Interviewer: Which residue stands out at this site on thioredoxin from Psychrosphaera?

Designer: An arginine on a target strand, its long, charged side chain set among leucines and phenylalanines. Every structure and outcome here is a computed prediction, and real binding may differ.

Interviewer: The target sequence is: MKNKTLIALLLSIMATGCNAKSSEFYVGEITGPTILKEFKSFAKHKDDISYSTADLAPLRAVATPVEVKVFFGEWCHDSVREVPRLISLFEQVNNQNIKPTFYALDTAKSDPKDEAIKHSIRKTPTVIVYKDGTELGRFLEFPKTDWANDIAQLIKSAGD

The starting binder, a nanobody, is: QVQLVESGGGSVQAGGSLRLSCAASGTIFSINAMGWFRQAPGKEREGVAALLGDGGVTYYADSVKGRFTVSLDNAKNTVYLQMNSLKPEDTALYYCAANTLSRIIYGDPNSYNYWGQGTQVTVSA

A model of the two together, with the target as the first chain:
């Protein structure tokens, strides 16, 4: 019972921590189109990267279910830069076998449903790639080369 | 800079067990993932097991699932590989590796930028 009391006290502290700060940044699940529509600073970066047909082809050819989870912060400059580039990539790939999801975190890199804890999120953005329910790997803050090549390489490393 | 020191290798008969240790030192807060790799003579280095630096996610190659367990002791900054039900085909030089980079592909040796010297495991038929 003491643990439940501590949890309730922490929630009360969060509620008294000023609605203005909490209400200024989105927390929770959100779609790529909604991010681009509602977060003007993100929308500016949508066309930063030109993805060639050769870059898109490996992802367009993915024939098995792949999930890509993107944890980010509306307040995070790396998220502002990279999340729109990811949204643009998945729109151009347009492959129903690849399911991207986006999840926004508060300024403490946390959320009320503990999704950040469940996924061991320490940095934003974090991009996690799953195949057949198995986490293959993740990217922290930015890609090594670019999102198209890096995600394709990660999927290929497990597709053998 | 990160330094990795493996220990616990040796010779064992098939069906036996060994526990490998990898002690990490240096800028350990920069470590994002740790992995175990192995290389048999004449073969390429292959991924065996890995975990995130906080221990929250584990990964295993199909060939070792159910037999090997990777774990982390944060107090000692040490990663372990418990190897049970060992087979002659597990004979290899075993390496500990660390990733301090932005990209983590658990089973890919090119995803790791720090390496130990390796410890030999020999499994007799």
């Amino acid at each position: 019972m003491k643990n439940k009391t501590l949890i309730a006290l922490l929630l009360s502290i969060m509620a008294t921590g000023c609605n203005a700060k909490s209400s200024e940044f989105y927390v929770g699940e959100i779609t790529g189109p909604t991010i681009l529509k509602e977060f003007k600073s993100f929308a500016k970066h949508k066309d930063d990267i030109s993805y060639s047909t050769a870059d898109l082809a490996p992802l367009r050819a993915v024939a098995t279910p792949v999930e890509v989870k993107v944890f980010f912060g509306e307040w995070c400059h790396d998220s502002v830069r990279e999340v729109p580039r990811l949204i643009s990539l998945f729109e151009q790939v347009n492959n129903q076998n690849i399911k991207p999801t986006f999840y926004a975190l508060d300024t403490a890199k946390s959320d009320p449903k503990d999704e950040a804890i469940k996924h061991s999120i320490r940095k934003t953005p974090t991009v996690i790639v799953y195949k057949d329910g198995t986490e293959l790997g993740r990217f922290l803050e930015f890609p090594k080369t670019d999102w198209a090549n890096d995600i394709a390489q990660l999927i290929k490393s497990a597709g053998d | 800079q990160v330094q990795l020191v493996e220990s616990g290798g040796g010779s064992v008969q098939a069906g036996g067990s060994l526990r490998l240790s990898c002690a990490a030192s240096g800028t350990i807060f920069s470590i994002n993932a740790m992995g175990w790799f192995r290389q048999a003579p004449g073969k390429e280095r292959e991924g065996v097991a890995a975990l995130l630096g906080d221990g929250g996610v584990t990964y295993y190659a199909d060939s070792v699932k159910g037999r090997f367990t990777v774990s982390l002791d944060n107090a000692k900054n040490t990663v372990y590989l418990q190897m049970n039900s060992l087979k002659p085909e597990d004979t290899a030089l075993y390496y500990c590796a660390a990733n301090t980079l932005s990209r983590i592909i658990y089973g890919d040796p090119n995803s790791y930028n720090y390496w130990g010297q390796g410890t030999q495991v020999t499994v007799s038929a």

With both numbered sequentially along the chain, how do they meet?

Designer: The binder's CDR3 loop runs along the strand carrying that arginine, R138. Binder S102, I104 and Y106 form backbone hydrogen bonds with target L140, R138 and L136, respectively. CDR1 and CDR2 add contacts alongside.

Interviewer: The first step is L to T at position 52, in CDR2. Does the variant hold on as well as before?

Designer: No, it is predicted to hold far less well. Binder L52 rests against target R138, whereas the threonine variant has no reliable bound arrangement. A short, polar side chain probably cannot cover the arginine's hydrocarbon stem. L52 stays.

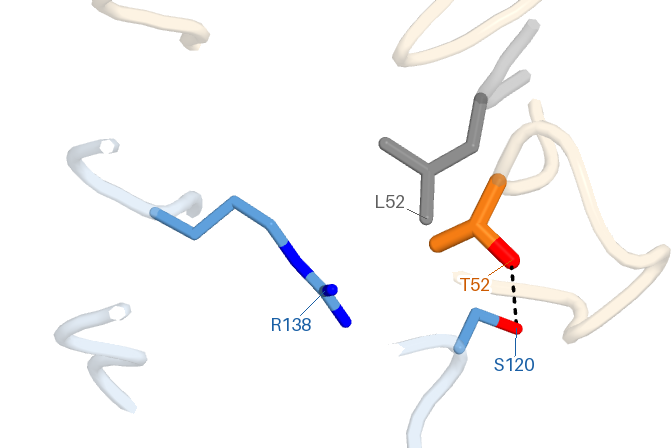
L to T at position 52 near target S120 and R138, with the old side chain gray, the new one orange and target residues blue. Throughout, dashed lines are the polar contacts of just the one model drawn; only those that persist from model to model count as bonds in the text.

Interviewer: True or false: D to S at position 108, in CDR3, loosens binding.

Designer: False; predicted binding is roughly equal. The aspartate only grazes target Q153 and the serine makes no lasting contact, so little seems at stake. The starting design stays.

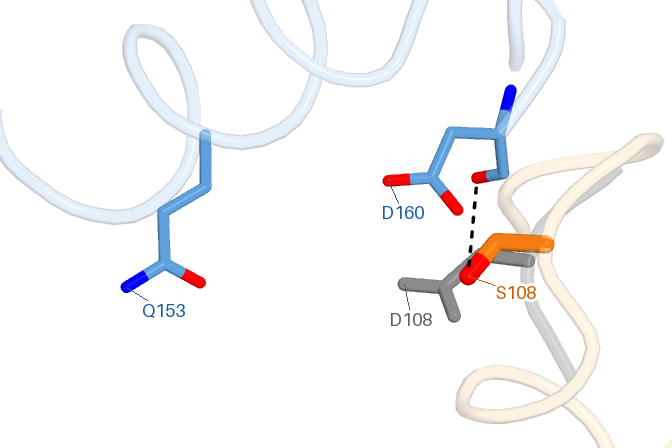
D to S at position 108, with target Q153 and D160.

Interviewer: Would R to W at position 103, in CDR3, leave binding unaffected?

Designer: No, binding is expected to rise. Both side chains lie against target F139 and K144, but arginine puts a positive charge beside that lysine. Tryptophan probably relieves the repulsion while offering a broad ring for packing. The hydrogen bond to target Q153 goes, as does binder I104's packing, while binder Y106 gains a hydrogen bond to target R138. This becomes the best design so far.

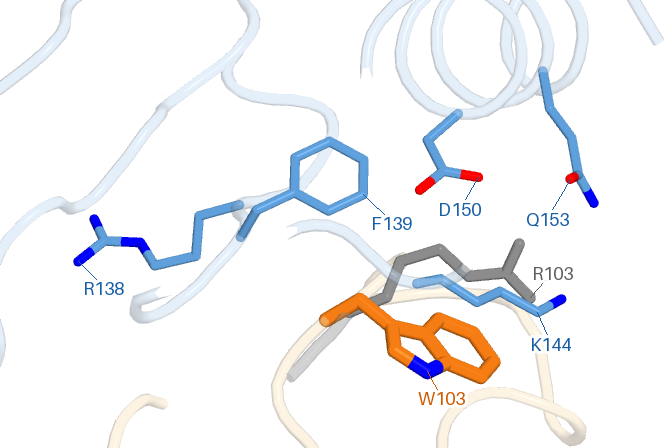
R to W at position 103, with target R138, F139, K144, D150 and Q153.

Interviewer: True or false: N to D at position 32, in CDR1, changes binding very little.

Designer: False; modelled binding deteriorates. Aspartate keeps asparagine's contact with target L140 and adds salt bridges to target R122 and K123, so the contacts don't explain the drop. Stripping water from a charge may cost more than those pairings return. N32 stays.

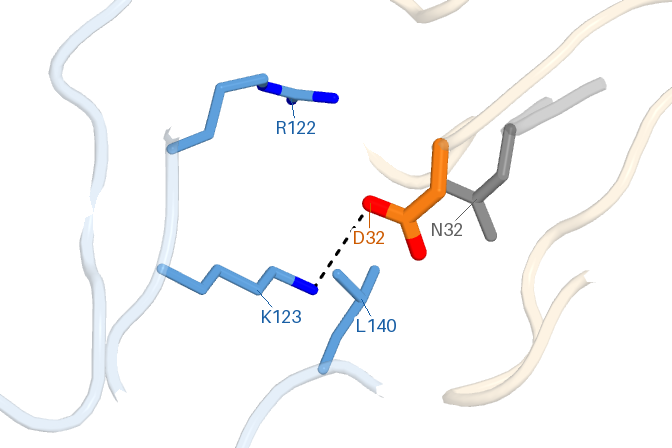
N to D at position 32, with target R122, K123 and L140.

Interviewer: With I to M at position 104, in CDR3, is the grip as good as in the best design so far?

Designer: Yes, just as good in the prediction. The backbone hydrogen bond to target R138 persists, and methionine adds packing against R138 and L140 without a clear benefit. Either hydrophobic side chain seems to suit, and I104 is kept.

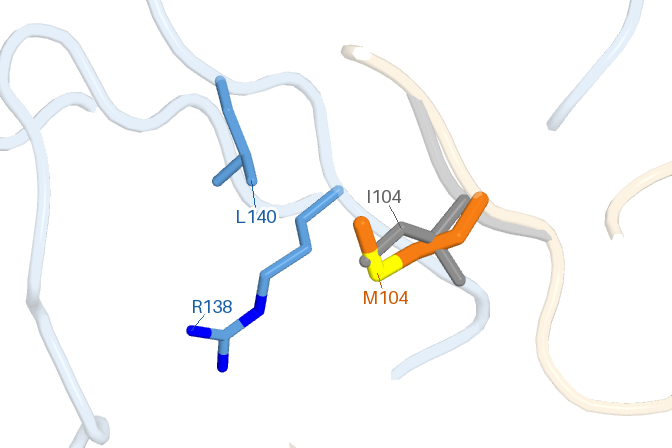
I to M at position 104, with target R138 and L140.

Interviewer: Now two replacements in CDR3: I to Q at position 104 and Y to K at position 106. True or false: this binds less tightly.

Designer: True, far less tightly according to the model. Beforehand, binder I104 bonds to target R138's backbone, while Y106 lies along target E135, L136 and G137 and hydrogen-bonds to E135, L136 and R138. Afterwards, no convincing complex emerges. Losing nonpolar surface may unseat the loop, though neither replacement can be singled out. Both are dropped.

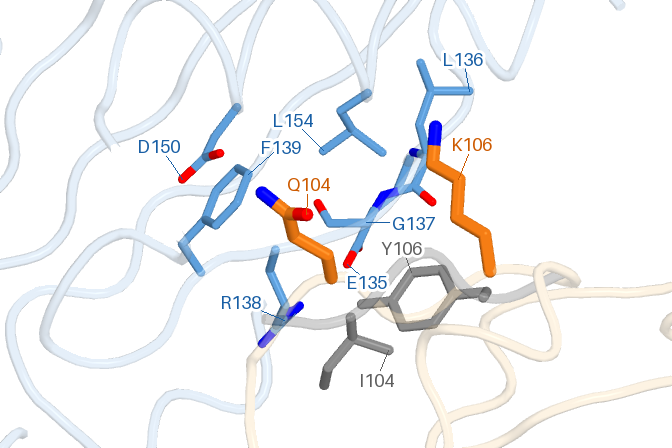
I to Q at position 104 and Y to K at position 106, overlaid on the earlier design's pose along target E135 to F139.

Interviewer: Is binding unaffected by D to E at position 54, in CDR2?

Designer: Yes, essentially, as computed. Aspartate touches and hydrogen-bonds to target S120, while the longer glutamate finds no stable partner. That bond apparently contributes little. D54 remains.

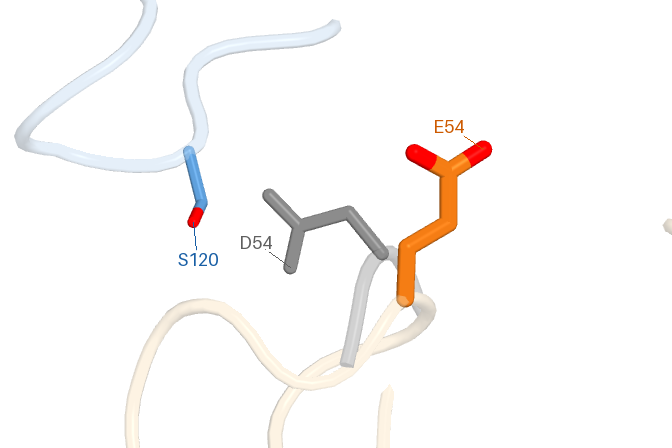
D to E at position 54, with target S120.

Interviewer: True or false: I to Q at position 31, in CDR1, makes little difference.

Designer: True, by prediction. A backbone hydrogen bond to target R122 gives way to packing against target K123. Elsewhere, binder I105 reaches target Q153, N32 leaves target L140, and Y106 loses its bond to target R138. The changes seem to balance, and I31 stays.

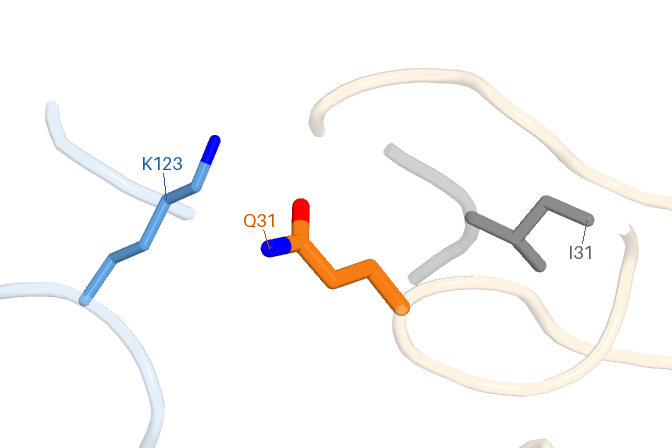
I to Q at position 31, with target K123.

Interviewer: After I to V at position 105, in CDR3, does the binder hold on as well?

Designer: Yes, it is expected to do about as well. Both side chains meet L154 on a target helix, so the smaller valine seems sufficient for that hydrophobic contact. The best design so far is unchanged.

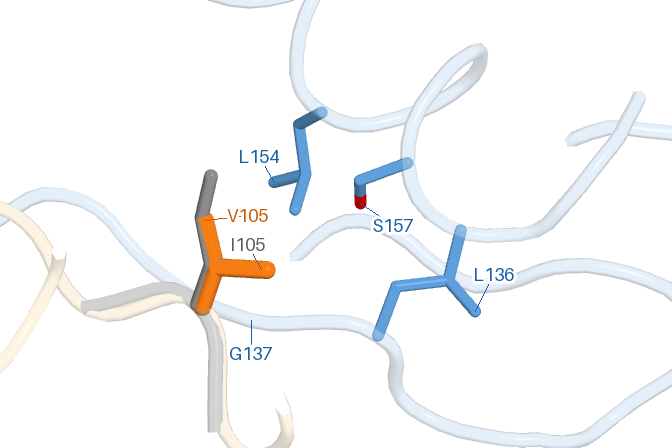
I to V at position 105, with target L136, G137, L154 and S157.

Interviewer: True or false: W to D at position 103, together with Y to T at position 106, weakens binding.

Designer: True, and the predicted loss is large. The binder's rings against target F139 and K144 and along E135 to G137 both disappear, and the model cannot place the variant with confidence. Small polar residues probably cannot replace that surface, even with an acid that might pair with the lysine. Their separate effects are unknown, and neither is kept.

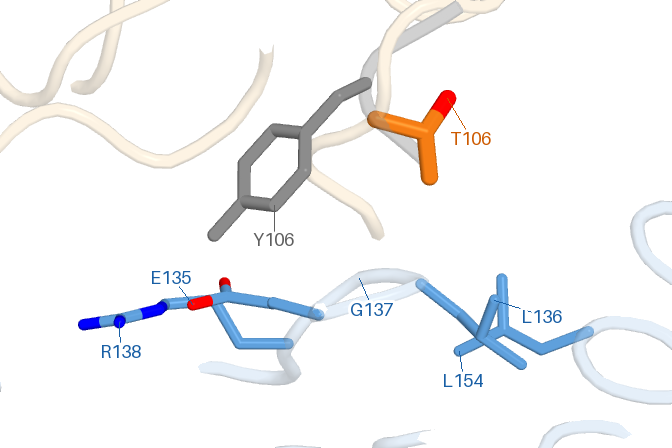
Y to T at position 106, with target E135 to R138 and L154.

Interviewer: Would L to Y at position 52, with S to G at position 102 in CDR3, leave binding as it is?

Designer: No, predicted binding rises. Tyrosine keeps leucine's contact with target R138 and extends to S120. Glycine gives up serine's packing against target F142 but retains the backbone bond to L140. Binder N32 loses its contact with L140, and Y106 its bond to R138. An aromatic ring suits an arginine neighbor, and glycine may ease the loop's fit, but the credit belongs to the pair. Both enter the best design so far.

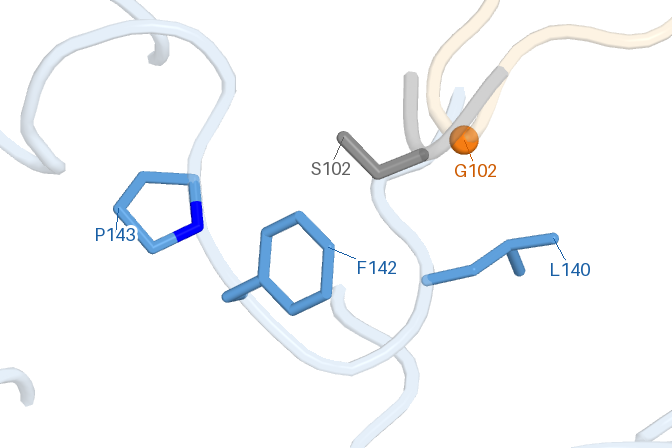
S to G at position 102, with target L140, F142 and P143.

Interviewer: True or false: V to N at position 57 and Y to Q at position 59, both in CDR2, change binding very little.

Designer: True, in the model. Valine only brushes the target around S120, where asparagine forms a hydrogen bond. At position 59, packing shifts from target T134 to E135. This edge seems to tolerate polar replacements without rewarding them, so neither is carried forward.

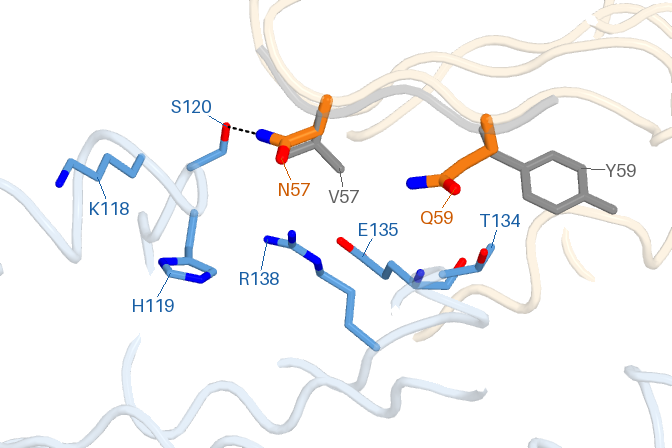
V to N at position 57 and Y to Q at position 59, with target K118 to S120, T134, E135 and R138.

Interviewer: Does the binder keep its hold with I to F at position 105?

Designer: Yes, and the computed hold is better still. Isoleucine meets only target L154, whereas phenylalanine also reaches F139 and Q153. Binder N32 regains target L140, and I104 again sits against R138 and L140. Since valine makes no difference, the gain probably comes from a ring large enough to span strand and helix. This is now the best design so far.

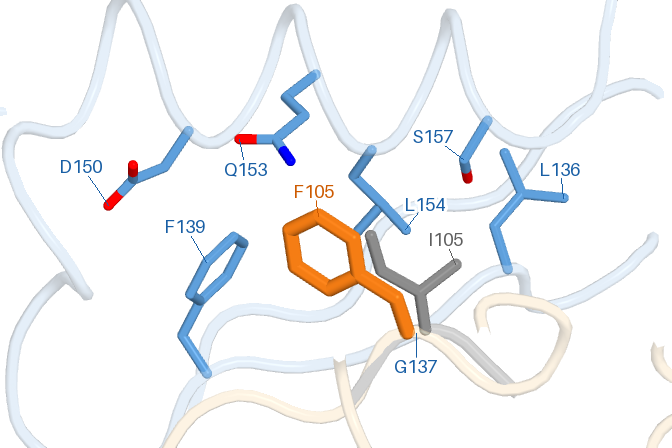
I to F at position 105, with target residues including F139, Q153 and L154.

Interviewer: True or false: Y to G at position 106 binds less tightly.

Designer: True, weaker binding is predicted. Tyrosine covers target E135 to G137 and hydrogen-bonds to E135 and L136's backbone; glycine hardly reaches L136. Binder F105 also loses target Q153. New hydrogen bonds from binder N32 to target K123, and from Y52 to E135 and R138, apparently cannot compensate. Y106 stays.

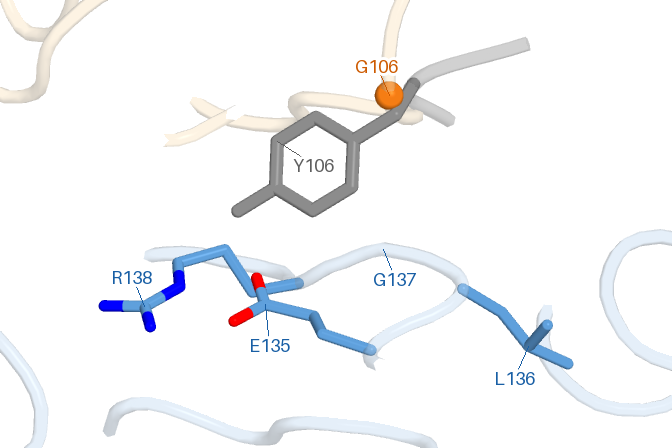
Y to G at position 106, with target E135 to R138.

Interviewer: Is binding unaffected by G to R at position 56, in CDR2, plus W to V at position 103?

Designer: No, it is expected to drop sharply. Glycine has no regular target contact, while arginine hydrogen-bonds to target S120, as does binder D54. Valine still touches target F139 and K144, but binder I104 loses its packing against R138. Valine may cover too little, or arginine may sit badly near the target's positive charges; the two cannot be separated. Neither is kept.

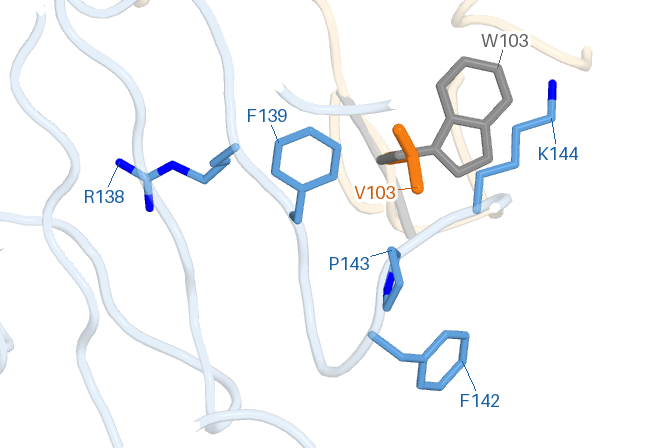
W to V at position 103, with target R138, F139, F142, P143 and K144.

Interviewer: Which design comes out best overall?

Designer: The one combining L to Y at position 52, S to G at position 102, R to W at position 103 and I to F at position 105. It is predicted to bind far better than the start, with a confidently modelled interface.

Its sequence is: QVQLVESGGGSVQAGGSLRLSCAASGTIFSINAMGWFRQAPGKEREGVAALYGDGGVTYYADSVKGRFTVSLDNAKNTVYLQMNSLKPEDTALYYCAANTLGWIFYGDPNSYNYWGQGTQVTVSA

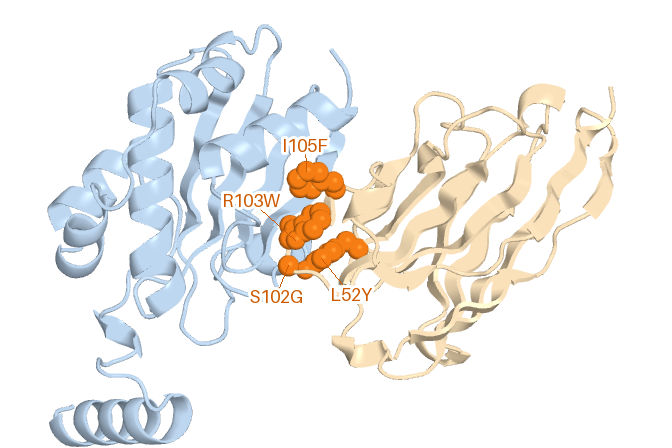
The whole final complex, target pale blue and binder pale orange, with side chains that differ from the start as orange spheres.

Interviewer: What does this target want from a binder?

Designer: The predictions favor a CDR3 whose backbone pairs with the target strand through binder positions 102, 104 and 106, with aromatic side chains around it. That means tryptophan at 103 against target F139 and K144, phenylalanine at 105 reaching F139 and L154, and tyrosine at 106 along E135 to G137. Position 104 accepts isoleucine or methionine. Position 52 needs bulk against target R138, with tyrosine favored in combination with glycine at 102.

Binder positions 31, 54, 57, 59 and 108 look more forgiving. The predictions argue against shrinking 52 or 106, a positive charge beside target K144, and aspartate at 32. They also caution against trading broad packing for extra hydrogen bonds or salt bridges.